A serine on one strand of dTDP-4-dehydrorhamnose 3,5-epimerase, from Alphaproteobacteria, met a designed nanobody backbone to backbone. Around that serine, the target offered a mostly nonpolar patch with an arginine on either flank. Every structure and binding change here came from a computational prediction, and none was observed in an experiment.

The target sequence: MIFTPLALNGAYRIDLERRGDHRGSFARLFCQEEFRQHGLTDVWSQCNVSHSVQKGTLRGMHFQRPPKADAKLVKCMAGSVFDVIVDLRRSSETYGRWVSVTLTSEGGEMIYVPQGFAHGFQTLTENAQLLYFHSDSYSPEHEGGFHHADVEVGITWPLEIASLSDRDKTLPPLSKVEPVS

The starting nanobody: QVQLVESGGGLVQAGGSLRLSCAASGRNFRYAPMGWYRQAPGKQRELVAAIDFGGSTKYGDFVKGRFTISRGNAKNTVYLQMNSLSVEDTAVYYCAASGADGVNIKGVTEPYYNYWGQGTQVTVSS

Backbone model:
């Protein structure tokens, strides 16, 4: 696997290294030793799959607070998405800054999201599917979010929004959200 | 394997114009911030111009409206139109691209760029 730091400390773009022949290819999605060598979490409590029907579907921005803070490894299994992370760590020099990685099923791109980050995405194709590895279980009592169009964060989304949940429509601006960690 | 290849440098008289091009390959740069840096002999590398996928731009203070960054239709190519060149613009010009596919361009600094070209020489004669 190829690890590229994303200028938000602890966040990485991770690219698969495919080995193939006339039958197809093989690649590691996760290797505990390689993650430990980069100081990344190597223990996952849950794995989840999402399916989004419409191109331009937006989900986010979501986070989970201590003691249920969540680190993620995210891979696209079908279609493609514009995956966005935002640094919400109180003491971080990059607090409120965002980066994205375009995740495609064919390209084999992944994003590692540290604890203390918000996460969201917009689908670039119909029927996009994401695989998630989570370092902690889902906890409604520790869940929070902020609005995807927050002007201070200033996320540039590549498409018009085709679908957005009622919850995500009503998320607060970042100025009304306590730092995650 | 990622490669950034600059072209369009050369010798030009003061007051003249040049157009630099950068072709990025080896991954999809459609959404990645791209930009131009320059380094004159004995000086530190400095920002010339940067552009995000939405077309928002940032320029070094010394540009003073003389240079324009733009992005090709395929988004893997970036251009720098340089007008009203002076001797002080003599430097090696480097193309750069981020490993991230999107960032707020106004907050982007040199450490955000993971990929760099070999540079192209621009020489402005009096």
């Amino acid at each position: 696997m190829i690890f590229t730091p994303l200028a938000l400390n602890g966040a990485y773009r991770i690219d698969l290294e495919r080995r193939g022949d006339h039958r197809g290819s093989f690649a590691r999605l996760f290797c505990q030793e390689e993650f430990r060598q980069h100081g990344l979490t190597d223990v996952w409590s849950q794995c989840n799959v999402s399916h989004s029907v419409q191109k331009g579907t937006l989900r986010g921005m979501h986070f989970q607070r201590p003691p249920k803070a969540d680190a993620k490894l995210v891979k696209c299994m079908a279609g493609s998405v514009f995956d966005v992370i935002v640094d919400l760590r109180r003491s971080s020099e990059t607090y409120g800054r965002w980066v994205s990685v375009t995740l495609t099923s064919e390209g084999g791109e992944m994003i590692y999201v540290p604890q203390g980050f918000a996460h969201g995405f917009q689908t670039l194709t119909e029927n996009a599917q994401l695989l998630y590895f989570h370092s902690d279980s889902y906890s409604p009592e520790h869940e929070g979010g902020f609005h995807h169009a927050d002007v201070e964060v200033g996320i540039t989304w590549p498409l018009e929004i085709a679908s957005l949940s009622d919850r995500d429509k009503t998320l607060p601006p970042l100025s009304k959200v306590e730092p995650v960690s | 394997q990622v490669q950034l290849v600059e072209s369009g440098g050369g010798l030009v008289q003061a007051g003249g114009s040049l157009r630099l091009s950068c072709a990025a390959s080896g991954r999809n740069f459609r959404y990645a911030p791209m930009g131009w840096y320059r380094q004159a002999p004995g000086k530190q590398r400095e920002l010339v111009a940067a552009i995000d996928f939405g077309g928002s731009t940032k320029y070094g203070d010394f540009v003073k409206g003389r240079f324009t960054i733009s992005r090709g239709n395929a988004k893997n190519t970036v251009y720098l139109q340089m007008n009203s060149l002076s001797v002080e613009d003599t430097a090696v010009y480097y193309c750069a691209a981020s490993g991230a596919d999107g960032v707020n361009i106004k907050g982007v600094t040199e450490p955000y760029y993971n990929y760099w070209g070999q540079g192209t020489q621009v020489t402005v004669s009096s």

Numbering ran sequentially along each chain, without an antibody scheme. The serine was target S100, hydrogen-bonded to D101 and G102 in the binder's CDR3. Each variant was built on the best design so far, the incumbent, and compared with it.

## Variant 1: G99→V and D101→Y

In CDR3, G99 grazed target L6 and R13, while D101 paired with target S100, lay against V101 and hydrogen-bonded to T102. With both swapped, predicted affinity was lower. No reliable pose emerged, and the two effects could not be separated.

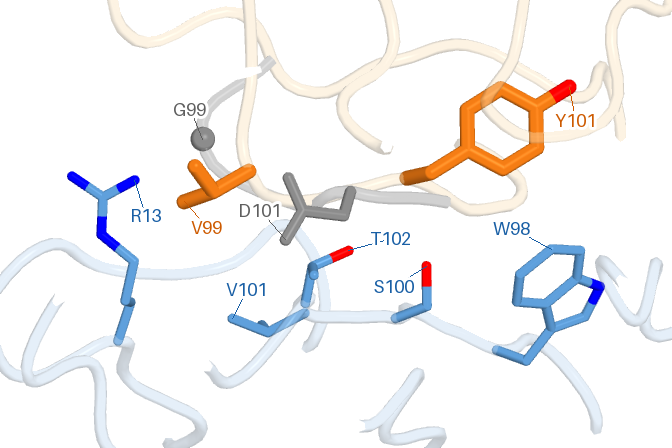
Binder G99→V and D101→Y, with old side chains gray and new ones orange, near target R13, S100 and T102 in blue. Throughout, dashed lines are the polar contacts of just the one model drawn; only those that persist from model to model count as bonds in the text.

## Variant 2: R27→K and A100→R

R27 in CDR1 leaned on target R13 despite their like charges, and A100 in CDR3 rested on target V99. The double swap underperformed badly in silico and left the pose uncertain. Arginine may have been too large for alanine's nonpolar seat, though neither swap was tested alone.

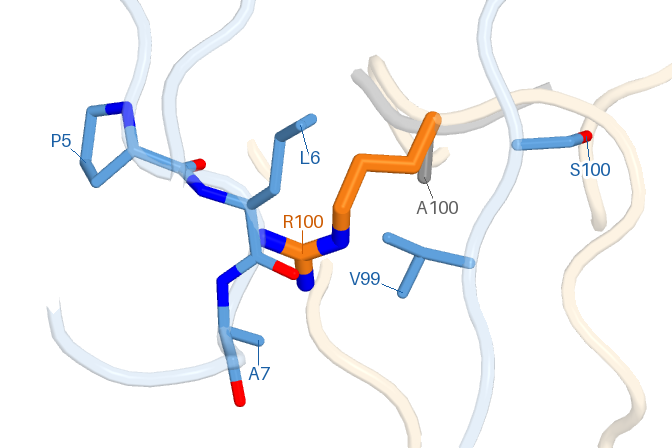
Binder A100→R, laid onto the earlier pose, near target L6, A7 and V99.

## Variant 3: G99→W

Tryptophan replaced the CDR3 glycine that brushed target L6 and R13. This variant was predicted to bind worse. It could not be placed with confidence, perhaps because the large ring found no room.

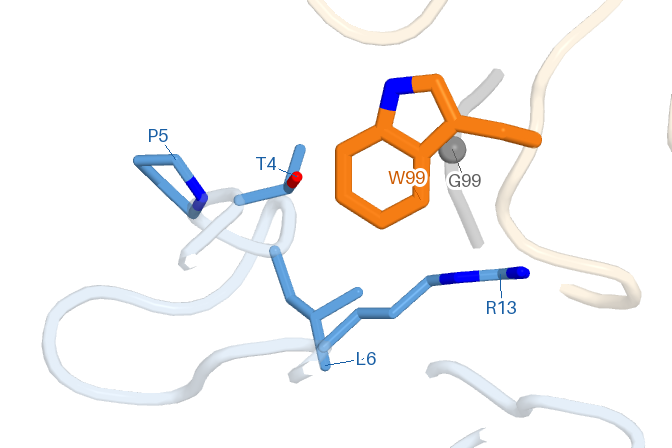
Binder G99→W beside target T4, L6 and R13.

## Variant 4: Y112→W

Y112, late in CDR3, lay across target A7 and V99. With tryptophan there, predicted affinity hardly moved, and the tyrosine stayed. The larger ring kept both contacts and also reached target L8 and R97, so touching more surface brought no evident gain.

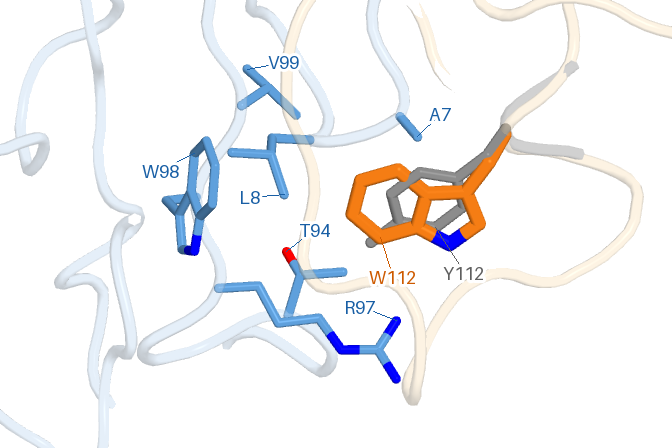
Binder Y112→W among target A7, L8, R97 and V99.

## Variant 5: Y31→F and D101→P

Y31 in CDR1 sat against target F82 and P158, and D101 held the target strand from S100 to T102. Predicted affinity was far lower after the two swaps, with no dependable pose. Proline lacks a backbone NH and could have disrupted the strand pairing, although its effect was not isolated.

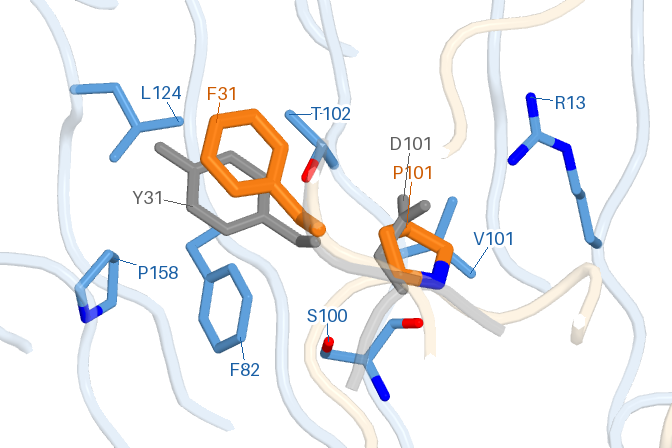
Binder Y31→F and D101→P, overlaid on the earlier pose, with target F82, S100, T102 and P158.

## Variant 6: D101→Y

This time the CDR3 aspartate, with its hydrogen bonds to target S100 and T102, was swapped alone. The variant was predicted to bind far worse, and its placement was unresolved. Tyrosine probably could not reproduce the short carboxylate's fit at T102. Why the loss had been milder alongside G99→V remained unexplained.

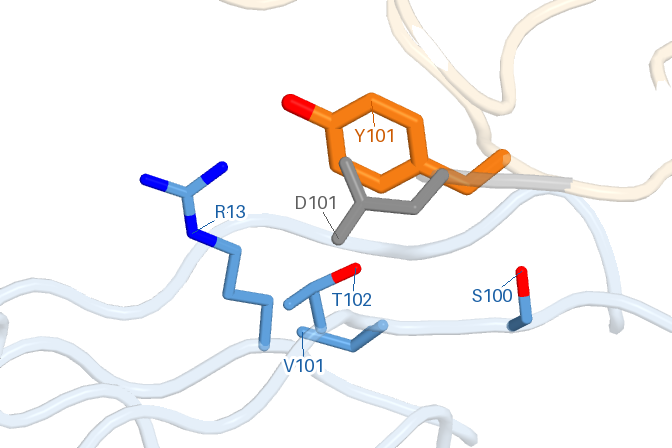
Binder D101→Y facing target R13, S100, V101 and T102.

## Variant 7: G99→A and P111→E

Both CDR3 residues made only glancing contact, G99 with target L6 and R13, and P111 with target A7. The pair outperformed the incumbent in silico by a wide margin, and both swaps were carried forward.

A99 now nestled against target T4, and its backbone hydrogen-bonded to target R13. E111 had no lasting contact with the target. A methyl group filling a small gap was a plausible reason, but replacing a glycine and a proline could also have reshaped the loop, so the credit belonged to the pair.

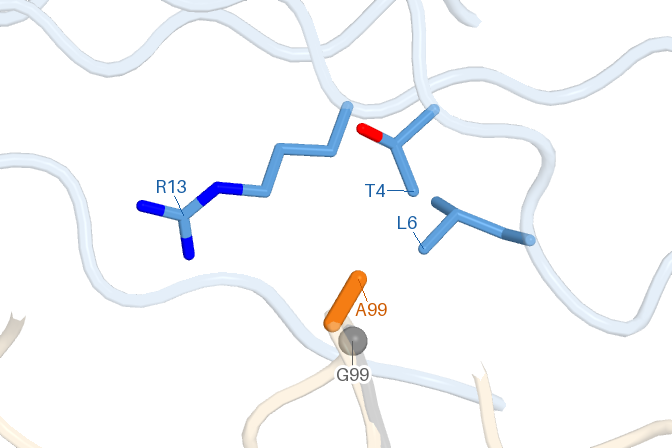
Binder G99→A next to target T4, L6 and R13.

## Variant 8: D101→I

In the new incumbent, D101 still ran along target S100, V101 and T102. Isoleucine sent predicted affinity far lower. No trustworthy pose was found, and a likely cause was that a hydrocarbon side chain could not hydrogen-bond to T102.

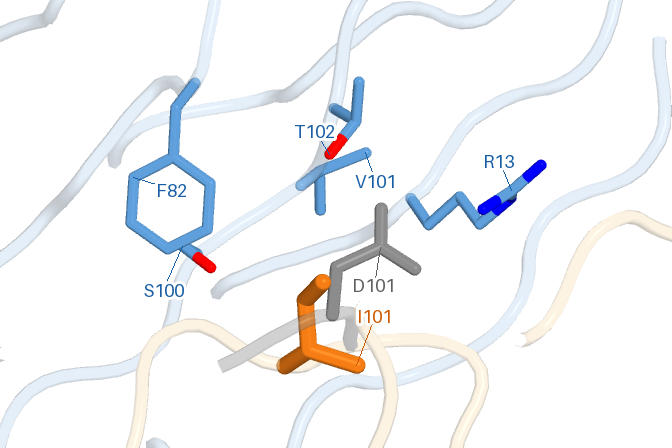
Binder D101→I, superimposed on the earlier pose, by target S100, V101 and T102.

## Variant 9: Y31→F

This swap removed the hydroxyl from the CDR1 tyrosine, which now touched target F82 and T102. The variant was predicted to bind about equally well and was not adopted. Phenylalanine contacted target F82, L124 and P158, suggesting that the ring sufficed and that proline had been the main trouble in variant 5.

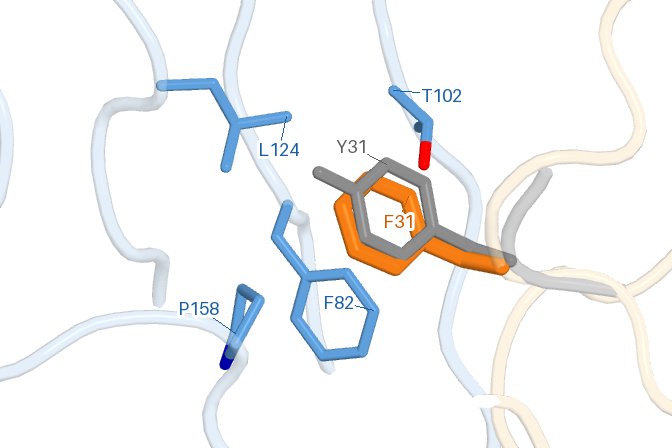
Binder Y31→F amid target F82, T102, L124 and P158.

## Variant 10: V103→K

V103 in CDR3 only skimmed target W98 and V99. The lysine variant underperformed severely in silico, without a well-defined pose. Such light contacts did not explain so large a loss, though a charge beside nonpolar residues or a disturbed loop might have.

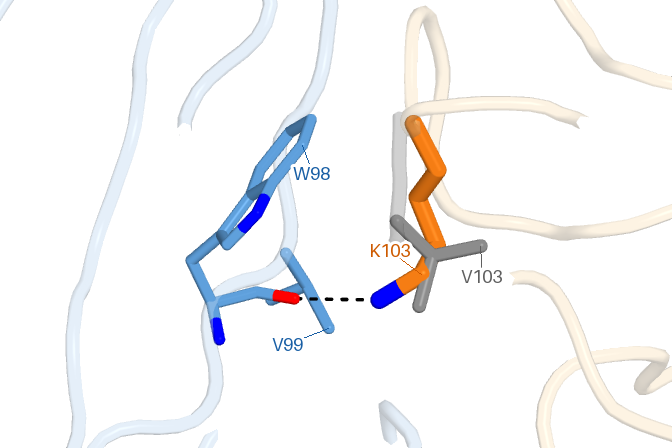
Binder V103→K near target W98 and V99.

## Variant 11: G107→Q

G107 in CDR3 scarcely reached target R97 in the incumbent. With glutamine, predicted affinity was higher, and this variant became the incumbent. The new side chain lay against R97, probably supplying contact that glycine could not, without bringing a repelling charge.

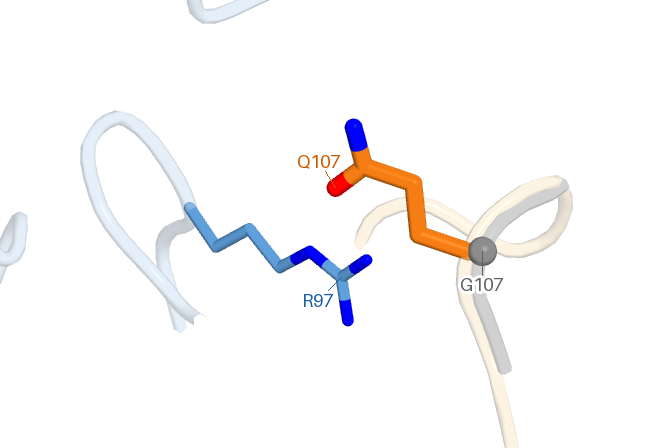
Binder G107→Q alongside target R97.

## Variant 12: D101→Y and N104→M

D101 had by now added a salt bridge with target R13 to its strand contacts, while N104, also in CDR3, grazed target W98 and V153. The double swap was predicted to bind much worse and gave no credible pose. Losing the aspartate could have accounted for that, leaving methionine's effect unknown.

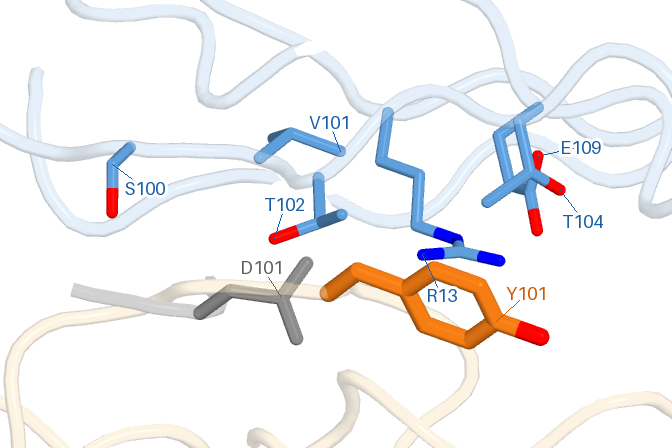
Binder D101→Y with target R13, S100, V101 and T102.

## Variant 13: V108→I

V108 in CDR3 had no persistent contact with the target. Predicted affinity was essentially unchanged with isoleucine, so valine remained. The new residue found no steady partner either. The salt bridge between binder D101 and target R13 disappeared, hinting that it mattered less than the aspartate's hydrogen bonds.

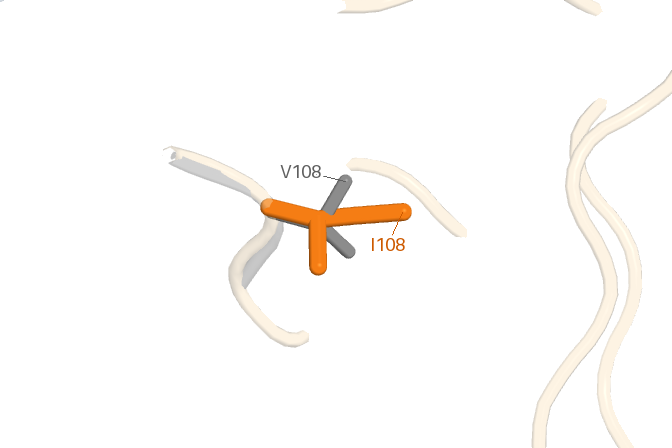
Binder V108→I, with no target residue close enough to draw.

## Variant 14: G102→L

G102 in CDR3 hydrogen-bonded through its backbone to target S100. The leucine variant greatly underperformed in silico, and no pose was convincing. Such a close approach probably required glycine's small size or its unusual backbone freedom.

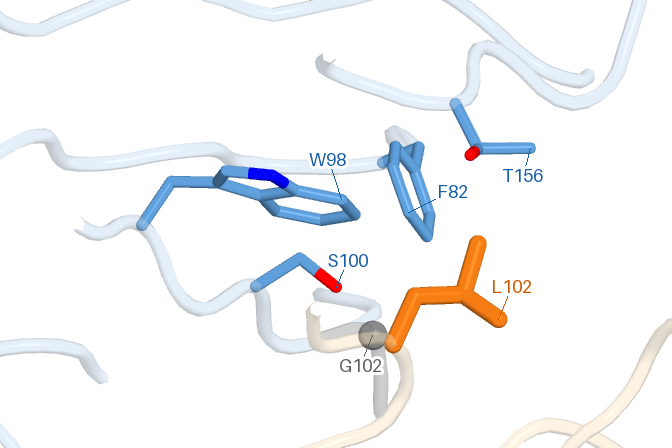
Binder G102→L among target F82, W98, S100 and T156.

## Variant 15: A99→W and G102→Q

Within CDR3, A99 engaged target T4 and R13, and G102 paired with target S100. Enlarging both left predicted affinity much lower and the binding arrangement undetermined. Crowding at either position would have fitted the earlier single swaps to bulky residues.

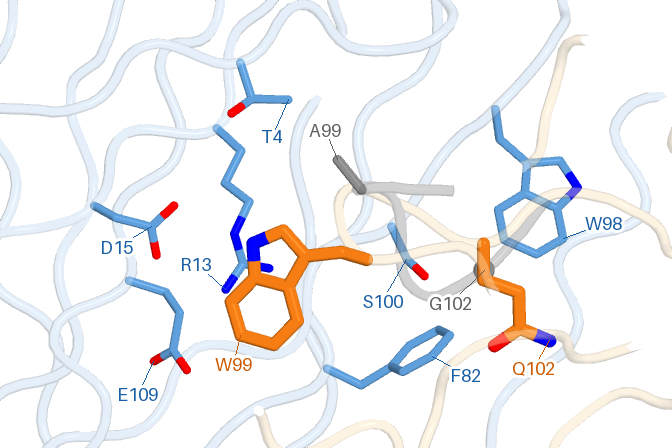
Binder A99→W and G102→Q near target T4, R13, F82 and S100.

## Variant 16: A99→E and Y112→Q

A99 again started against target T4 and R13, while Y112, further along CDR3, covered target A7. This variant was predicted to bind far worse.

E99 touched target T4 and L6 and formed a salt bridge with R13, but it also approached the negatively charged target D15. Q112 still met A7. Elsewhere, binder Y31 lost its contact with target T102, binder D101 its salt bridge, and binder N114 its contact with target T4. Charge repulsion, competition for R13 and the missing aromatic ring could each have contributed.

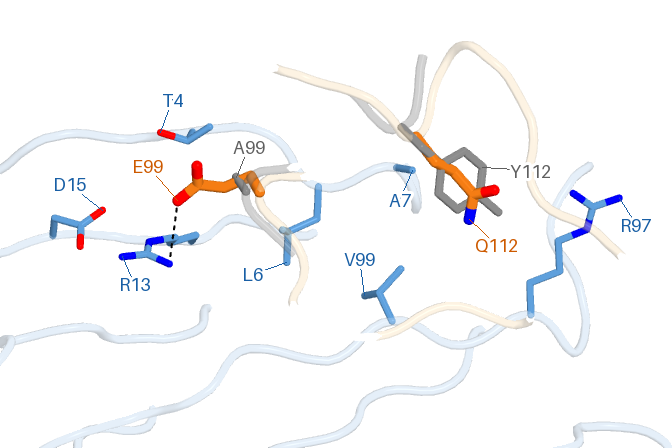
Binder A99→E and Y112→Q with target T4, A7, R13 and D15.

## The final design

The best design was variant 11, which carried G99→A, G107→Q and P111→E and was predicted to bind far better than the start.

Its sequence: QVQLVESGGGLVQAGGSLRLSCAASGRNFRYAPMGWYRQAPGKQRELVAAIDFGGSTKYGDFVKGRFTISRGNAKNTVYLQMNSLSVEDTAVYYCAASAADGVNIKQVTEEYYNYWGQGTQVTVSS

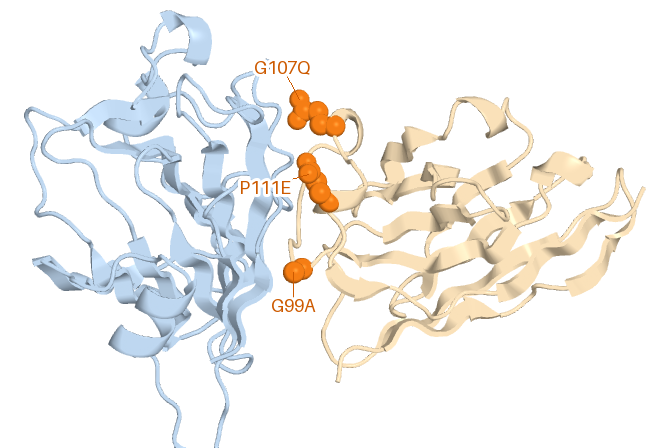
The whole final complex, with the target pale blue, the binder pale orange and the side chains that differ from the start as orange spheres.

The predictions favored a CDR3 paired closely with the target strand from S100 to T102, with aspartate at binder position 101 and glycine at 102. Around that core they favored alanine at 99 against target T4, introduced together with glutamate at 111, and glutamine at 107 against target R97.

Aromatic binder residues 31 and 53 covered target F82 and P158, and another at 112 covered target A7. Phenylalanine served about as well as tyrosine at 31, as did tryptophan at 112. Binder A100 rested on target V99, and binder N114 held target T4 and P5, though neither was tested alone.

The predictions disfavored replacing binder D101, adding bulk at 99 or 102, and placing lysine at 103. Small residues appeared to suit the places where the backbones came close, and an extra contact or salt bridge was no guarantee of higher predicted affinity.